# Refining a Three-Helix Minibinder Against an ACB Domain, One Variant at a Time

The target was an ACB (acyl-CoA-binding) domain-containing protein from *Oopsacas minuta*, possibly one domain of a longer chain: MATAGDLAANFQKAADFIRSLPPEGSIQPSQELKLKYYSHYKQATIGKCDMPRPGMLDFTGKAKWDAWNALGDMSKDVAMREYIKIMVASMSENEKTPASEALLKELSEFLKV

The starting binder was a 70-residue minibinder: SLEEDFVRVLEVIARVVESGNIRRALSMLEEAMRNLRRYIREEDDPQERAMLEFFLETFYDIYQILKRNQ

A model of the two together, with the target as the first chain:
Amino acid sequence: MATAGDLAANFQKAADFIRSLPPEGSIQPSQELKLKYYSHYKQATIGKCDMPRPGMLDFTGKAKWDAWNALGDMSKDVAMREYIKIMVASMSENEKTPASEALLKELSEFLKV
Amino acid sequence: SLEEDFVRVLEVIARVVESGNIRRALSMLEEAMRNLRRYIREEDDPQERAMLEFFLETFYDIYQILKRNQ
């Protein structure tokens, strides 16, 4: 039976794995996928976007803000679970290493509960 | 996309230049370049970093042209 502590721990494992991806590796996420990871991480750790929207001259910051703000009132727990789902789905489509395969199996089993 | 946003920023700056407000155009370029330098420093993906550097170099070139004609 999954607990709140299990959710947070598994979210952190997923986030740590994504942060550890080599910059020049073959499994580097697309720009769109990076924004999904960014937005759900912010929602999971801070919650609803509470910052003013950056202006047009900060267009990279605007893209990040828009992705986070679009999640609206999504709860932290839902954002954690969605982060894990996104990571599992994306990495399942890519070439796997023994380390990533073990983590994907663990997180996939967690999501079933 | 970021490319579309980049072009949009260039179009706005061009209109400011056409209106004769070179000082404002320079200020806008300075702000855009500051933002790009921050993101370039943080970007680990070499393809994304190269794209951001292209945007920065484009703004820098325009800035230098306008600065000389001020």

The site combined a greasy patch with a charged rim. On the target, Met56, Leu57 and Phe59 formed the patch, with Asp58 and Thr60 beside it, while Glu24 and Lys34 supplied charge nearby. The binder's helix 1 laid Leu2, Asp5, Phe6, Val9 and Val12 along the patch, and helix 3 added Phe55 and Phe59. Helix 2 brought Met28 and Glu31 to Leu57, and Asn35, Arg38 and Tyr39 to Asp58. The loop before helix 3 held Glu43 and Asp45 against Lys34.

Every structure and every binding outcome below was computed, not measured, and any of them may be mistaken. Each variant was compared with the working design, meaning the best one so far.

## 1. P46R

The predicted effect of P46R was stronger binding, by a plain margin, so it became the working design. Position 46 opens helix 3, where the binder's Pro46 had rested against the target's Glu24. Arg46 kept that contact and added a salt bridge to Glu24, along with a backbone-to-backbone hydrogen bond to Pro23. A likely reason is charge: a positive side chain suits a negative neighbor, and proline had none to offer.

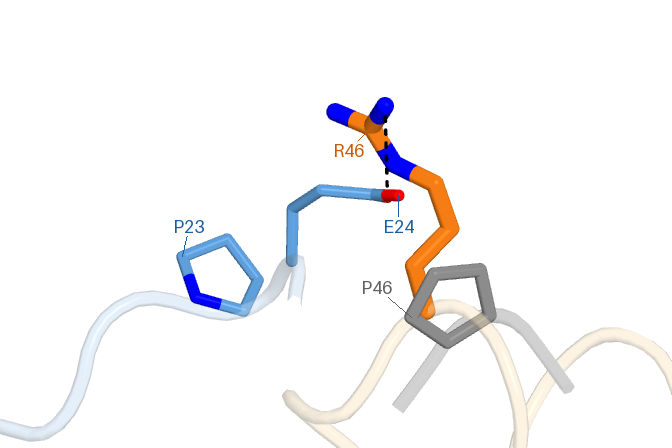
P46R at the start of the binder's helix 3, with the old side chain in gray, the new one in orange, and the target's Pro23 and Glu24 in blue. In every panel, a dashed line is a polar contact in that particular model; the text counts only contacts that most of the models share.

## 2. L2Y + F55I

L2Y + F55I yielded a binder that, compared with the working design, was predicted to grip the target far less firmly, and it was set aside. Leu2, near the start of helix 1, had touched the target's Gln31, Phe59 and Thr60. Phe55, in helix 3, had packed against Phe59. The model could not place this variant with confidence, so its new contacts cannot be read. Isoleucine is greasy but not aromatic, which may make it a poorer partner for Phe59, though the pair leaves each mutation's share unknown.

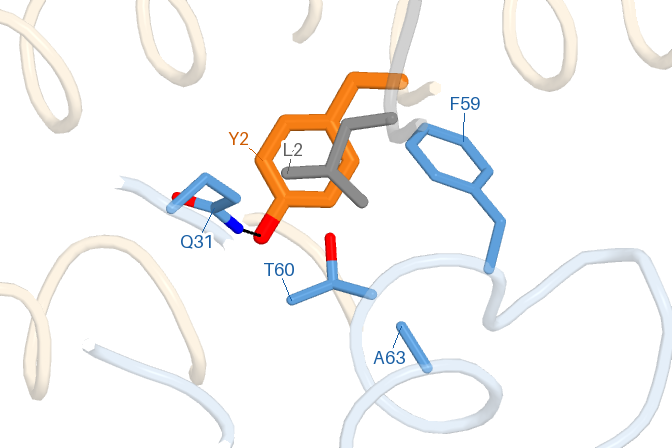
L2Y on the binder's helix 1, beside the target's Gln31, Phe59, Thr60 and Ala63.

## 3. L2D + E3Y

Had the L2D + E3Y variant been adopted, the binder was expected to bind the target much more loosely; the working design stayed as it was. Leu2 was again the residue with real contacts, while its neighbor Glu3 only grazed the target's Gln31. No trustworthy placement emerged for the variant. Aspartate puts a negative charge where a greasy side chain had met Phe59, a plausible cause of the loss, but E3Y was changed at the same time.

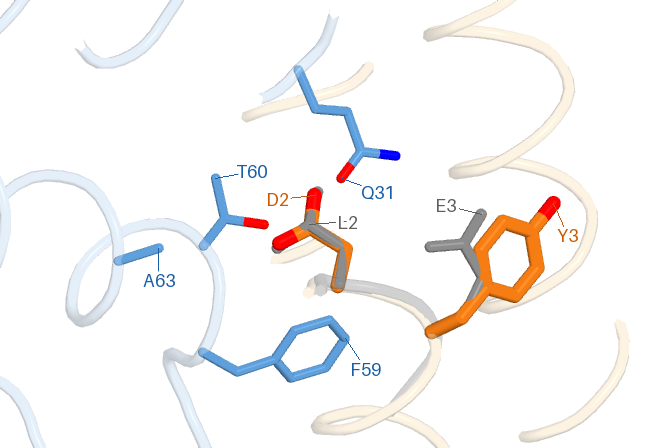
L2D and E3Y laid onto the earlier design's pose, near the target's Gln31, Phe59, Thr60 and Ala63.

## 4. E31K + F55M

Change: E31K + F55M. Predicted effect on the binder's hold on the target: much looser, so neither mutation was kept. Glu31, in helix 2, had lain against the target's Leu57, and Phe55 had packed on Phe59. Once more the model gave no dependable pose. Methionine, like the isoleucine tried earlier at position 55, is greasy but lacks an aromatic ring, which may matter opposite Phe59. The reversed charge at position 31 could equally have contributed.

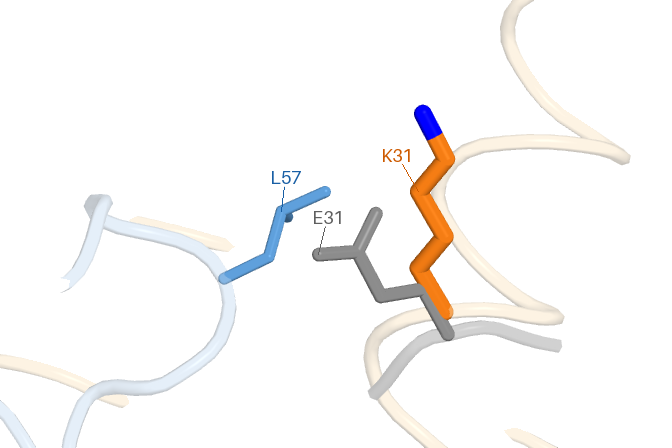
E31K on the binder's helix 2, facing the target's Leu57.

## 5. D45S

The predicted effect of D45S was weaker binding, by a plain margin, and the working design was retained. Asp45 sits in the loop before helix 3, where it had touched the target's Gln28 and Lys34 and formed a salt bridge with Lys34. Ser45 kept only the Gln28 contact. This mutation was made alone, so the comparison is clean: serine is polar but uncharged, and the lost attraction to Lys34 probably explains the drop.

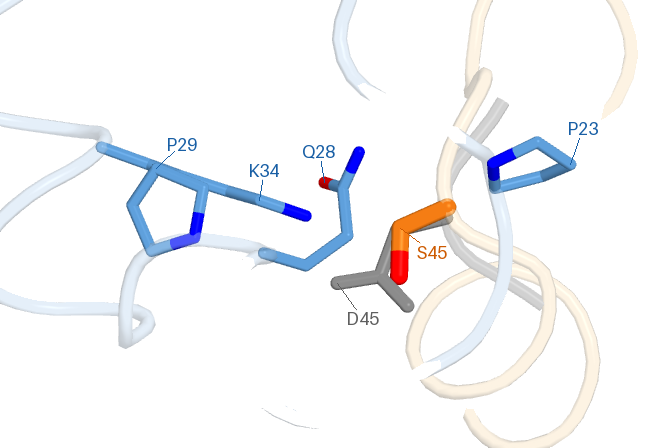
D45S in the binder's loop, with the target's Pro23, Gln28, Pro29 and Lys34.

## 6. M28V + D44W

M28V + D44W yielded a binder that, compared with the working design, was modelled as gripping the target far less firmly, and it was not carried forward. Met28, in helix 2, had packed on the target's Leu57. Asp44, in the loop, had made only slight contact with Pro23. The variant's pose was too uncertain to interpret. Valine is shorter than methionine and may not fill the space by Leu57 as well, but the bulky tryptophan at position 44 is just as open to suspicion.

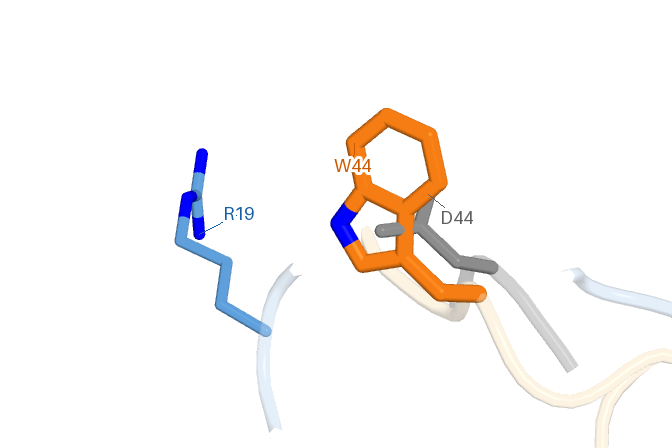
D44W laid onto the earlier design's pose, near the target's Arg19.

## 7. V9A + R46Q

With V9A + R46Q in place, the binder was predicted to bind the target much more loosely, so the working design did not change. Val9, midway along helix 1, had packed on the target's Met56 and Phe59, while Arg46 had held its salt bridge with Glu24. No confident pose was available to show what replaced these contacts. Alanine offers less greasy surface and glutamine carries no charge, so either mutation, or both, could have done the damage.

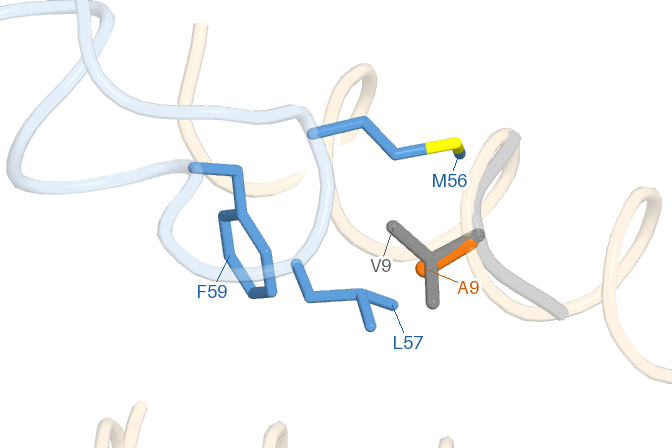
V9A laid onto the earlier design's pose, beside the target's Met56, Leu57 and Phe59.

## 8. Y39H + F54G

Change: Y39H + F54G. Predicted effect on the binder's hold on the target: tighter, by a plain margin, and both mutations joined the working design. Tyr39, in helix 2, had hydrogen-bonded to the target's Asp58 and to the backbone of Gly61, while also packing on Asp58 and Thr60. His39 kept both hydrogen bonds and the Thr60 contact but no longer packed on Asp58. Phe54, in helix 3, had no steady target contact, and neither did Gly54. Val9 also lost its contact with Phe59, so the contacts do not explain the gain.

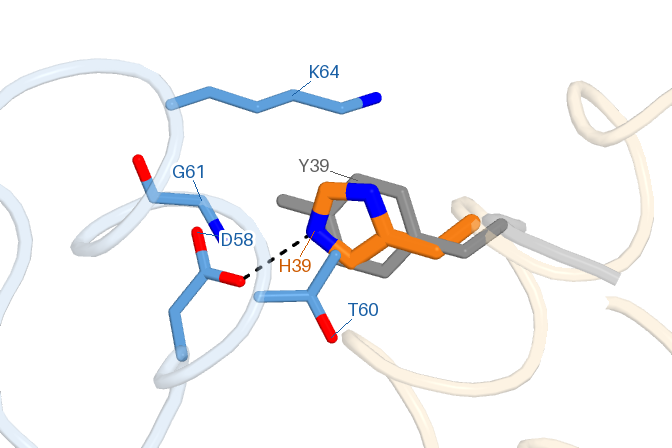
Y39H on the binder's helix 2, with the target's Asp58, Thr60, Gly61 and Lys64.

## 9. E31V + A32I

The predicted effect of E31V + A32I was binding neither stronger nor weaker, and the working design kept Glu31 and Ala32. These neighbors sit in helix 2 beside the target's Leu57. Val31 held the contact Glu31 had made, and Ile32 packed on Leu57 where Ala32 had only brushed it. Elsewhere, Glu43 gained a salt bridge with Lys64, but Asn35 lost its hydrogen bond to the backbone of Leu57 and Leu2 lost Gln31. Gains and losses may simply have offset each other.

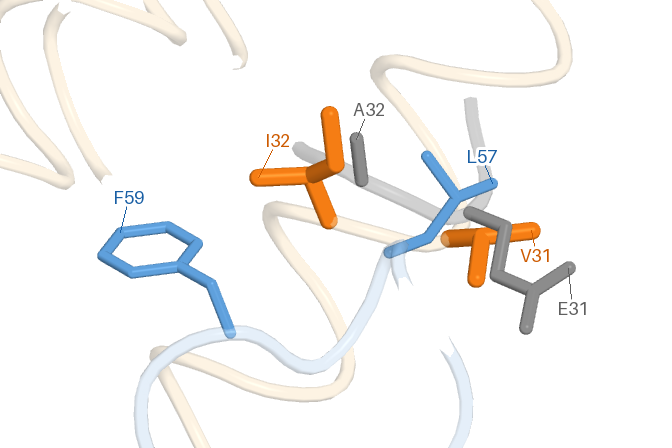
E31V and A32I on the binder's helix 2, facing the target's Leu57 and Phe59.

## 10. E48M + M51L

E48M + M51L yielded a binder that, compared with the working design, was predicted to grip the target more firmly, by a plain margin. It became the new working design. Both positions lie in helix 3 at the edge of the interface: residue 48 lightly touched the target's Gln31 and Lys34, and residue 51 lightly touched Gln31, before and after alike. The differences lay elsewhere. Leu2, through its backbone, and Glu3 gained hydrogen bonds to Gln31, and Val9 regained Phe59, but Glu43 lost its salt bridge with Lys34. The mutated side chains' own contacts do not account for the improvement.

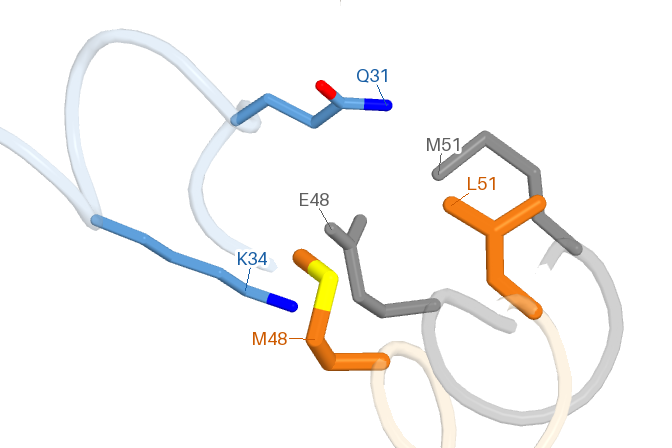
E48M and M51L on the binder's helix 3, near the target's Gln31 and Lys34.

## 11. D5P + R38I

Had the D5P + R38I variant been adopted, the binder was expected to bind the target more loosely, by a plain margin, so the working design stood. Asp5, in helix 1, had packed on the target's Phe59, and Pro5 did the same. Arg38, in helix 2, had formed a salt bridge with Asp58, whereas Ile38 made no steady contact at all. Losing that charge pair is the likelier cause, because isoleucine cannot answer a negative aspartate, but the two mutations were never separated.

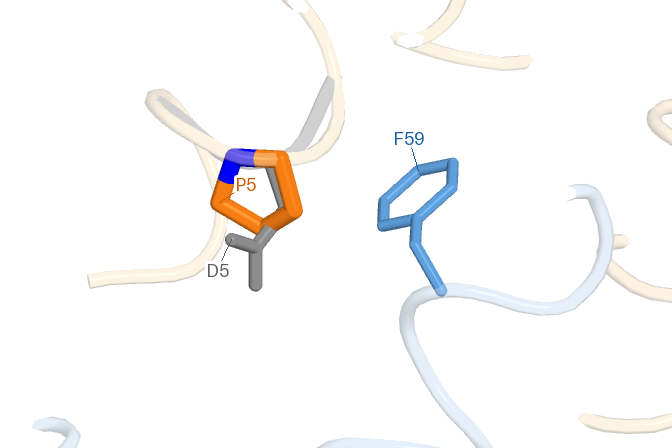
D5P on the binder's helix 1, beside the target's Phe59.

## 12. D45S

Change: D45S, now tried in the updated background. Predicted effect on the binder's hold on the target: much looser, and Asp45 stayed. Before the change, Asp45 had packed on the target's Lys34 and formed a salt bridge with it. Ser45 lost both and merely grazed Arg19. As before, the mutation stood alone, and the missing negative charge opposite Lys34 is the probable reason.

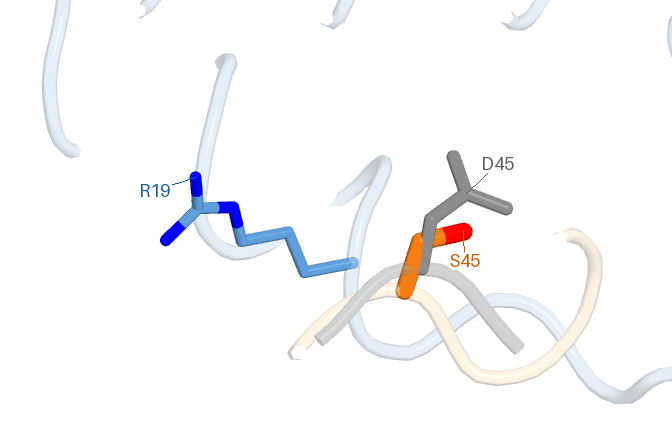
D45S in the binder's loop, with the old binder laid onto the new pose, near the target's Arg19.

## 13. R46P + Q47H

The predicted effect of R46P + Q47H was much weaker binding, so the working design kept Arg46 and Gln47. The first mutation restored the original proline at the start of helix 3, and both Arg46 and Pro46 packed on the target's Pro23. Next door, Gln47 had packed on Gln28, but His47 only skimmed Pro23. Val9 also lost its contact with Phe59. Proline's lack of positive charge may have contributed, though the pair does not show which mutation cost more.

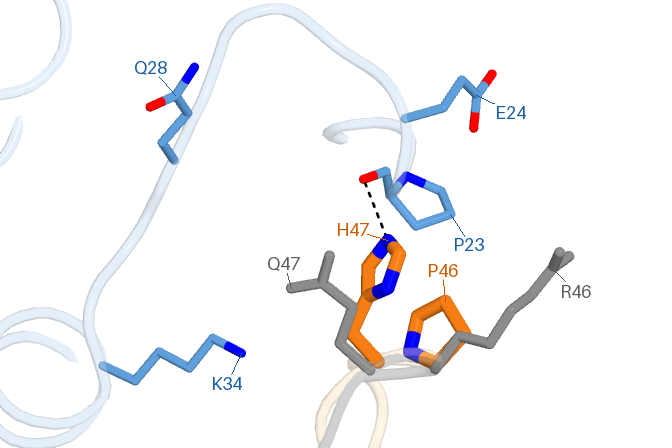
R46P and Q47H at the start of the binder's helix 3, with the target's Pro23, Glu24, Gln28 and Lys34.

## 14. L2I + L36F

L2I + L36F yielded a binder that, compared with the working design, was predicted to grip the target far less firmly, and it was dropped. Leu2 had packed on the target's Gln31 and hydrogen-bonded to it through its backbone. Ile2 lost that bond but packed on both Gln31 and Phe59. In helix 2, Phe36 packed on Phe59 and Thr60, which Leu36 had barely reached. His39, however, lost its hydrogen bond to the backbone of Gly61. Extra greasy contact did not rescue the variant, and the contacts only partly explain so large a loss.

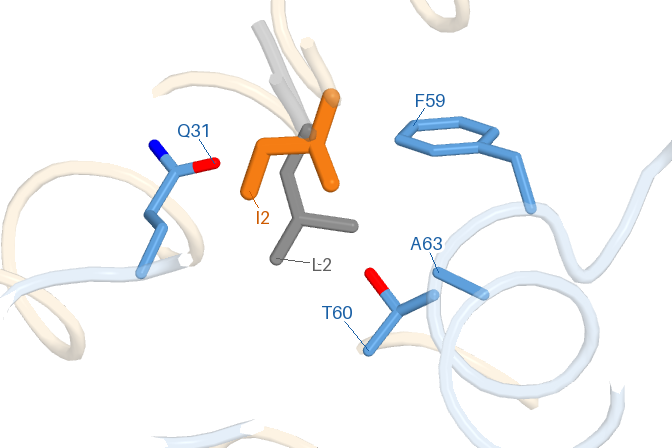
L2I on the binder's helix 1, with the target's Gln31, Phe59, Thr60 and Ala63.

## 15. N21R + A32I

With N21R + A32I in place, the binder was predicted to bind the target about as before, so the working design was left alone. Position 21 lies in the loop between helices 1 and 2, and neither Asn21 nor Arg21 had a steady target contact. Ile32 again packed on the target's Leu57, where Ala32 had only brushed it. Met48 gained Lys34 and Leu52 gained Thr60. Why these additions brought no predicted benefit is not clear from the contacts.

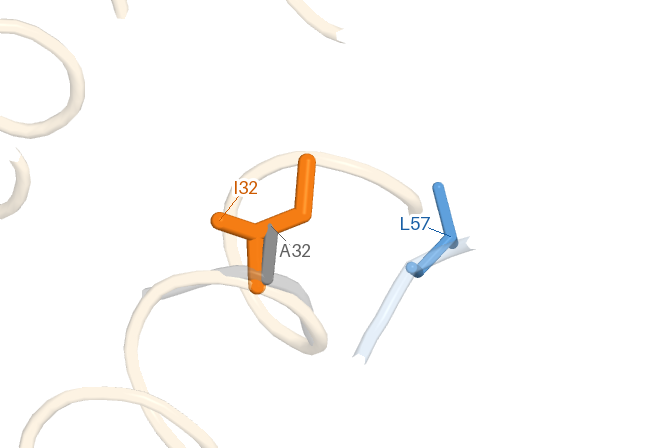
A32I on the binder's helix 2, facing the target's Leu57.

## 16. R46K

Change: R46K. Predicted effect on the binder's hold on the target: neither tighter nor looser, so Arg46 remained. Both Arg46 and Lys46 packed on the target's Pro23, and nothing else shifted noticeably. The two side chains are long and positively charged, which probably makes them interchangeable here.

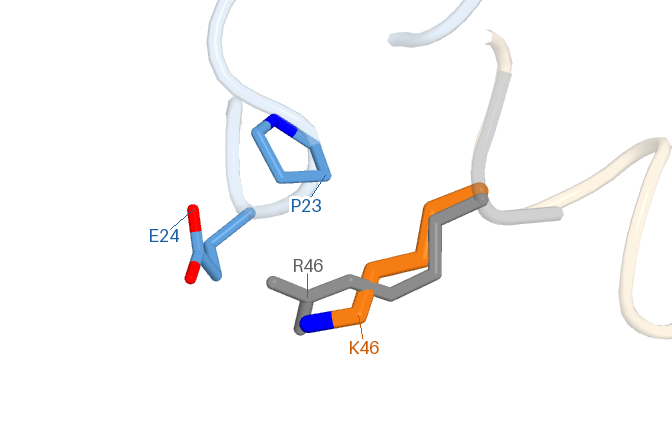
R46K at the start of the binder's helix 3, beside the target's Pro23 and Glu24.

## 17. D5G + A32I

The predicted effect of D5G + A32I was stronger binding, by a plain margin, and the variant became the working design. Asp5 had packed on the target's Phe59, while Gly5 barely met it. Ile32 packed on Leu57, as it had in earlier variants. Around them, Leu2 gave up Gln31 for Thr60 and Ala63, Leu36 gained Phe59, and Glu3 lost its hydrogen bond to Gln31. Removing a negative charge beside greasy Phe59 may have helped. A32I had brought no clear gain in other pairings, but D5G was never tested alone, so the credit remains shared.

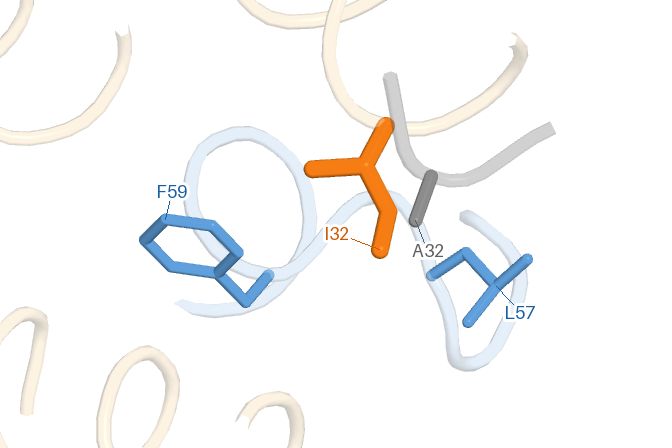
A32I on the binder's helix 2, near the target's Leu57 and Phe59.

## The final design

The last working design was also the best overall, predicted to bind far more strongly than the starting binder. It carried P46R, Y39H, F54G, E48M, M51L, D5G and A32I: SLEEGFVRVLEVIARVVESGNIRRALSMLEEIMRNLRRHIREEDDRQMRALLEGFLETFYDIYQILKRNQ

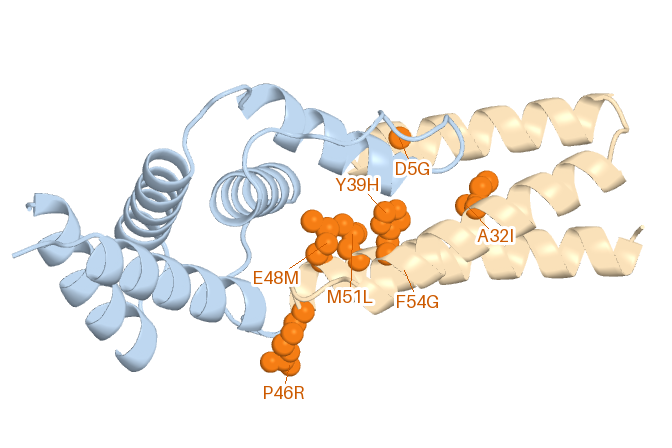
The whole final complex, with the target in pale blue, the binder in pale orange, and the side chains that differ from the starting design as orange spheres.

## What this target wants from a binder

The predictions favored a greasy core framed by well-matched charges. In the final model, Phe6, Val9, Leu36, Phe55 and Phe59 of the binder surrounded the target's Phe59, Val12 covered Met56, and Met28, Glu31 and Ile32 covered Leu57. Leucine looked best at position 2: tyrosine, aspartate and isoleucine all accompanied large predicted losses, though always with a second mutation. Phenylalanine at 55 carries the same support and the same caveat. Isoleucine at 32 reliably added contact with Leu57, but its benefit depended on its partners.

Around that core, charge mattered. The clearest lesson is to keep aspartate at position 45, facing Lys34, since serine alone weakened predicted binding in two backgrounds. A long, positive side chain is favored at 46: arginine improved on proline by itself, and lysine matched arginine. Arginine at 38 appears worth keeping opposite Asp58, though its replacement was tested only alongside D5P. Histidine at 39 preserved the hydrogen bonds to Asp58 and the backbone of Gly61.

The predictions advise against placing charge at position 2, removing it at 45, or trimming Val9 and Met28, with less certainty about those last two because each was changed in a pair. They also caution against judging a variant by its contacts alone: some gains came with no clear explanation at the interface, and some added contacts brought no gain.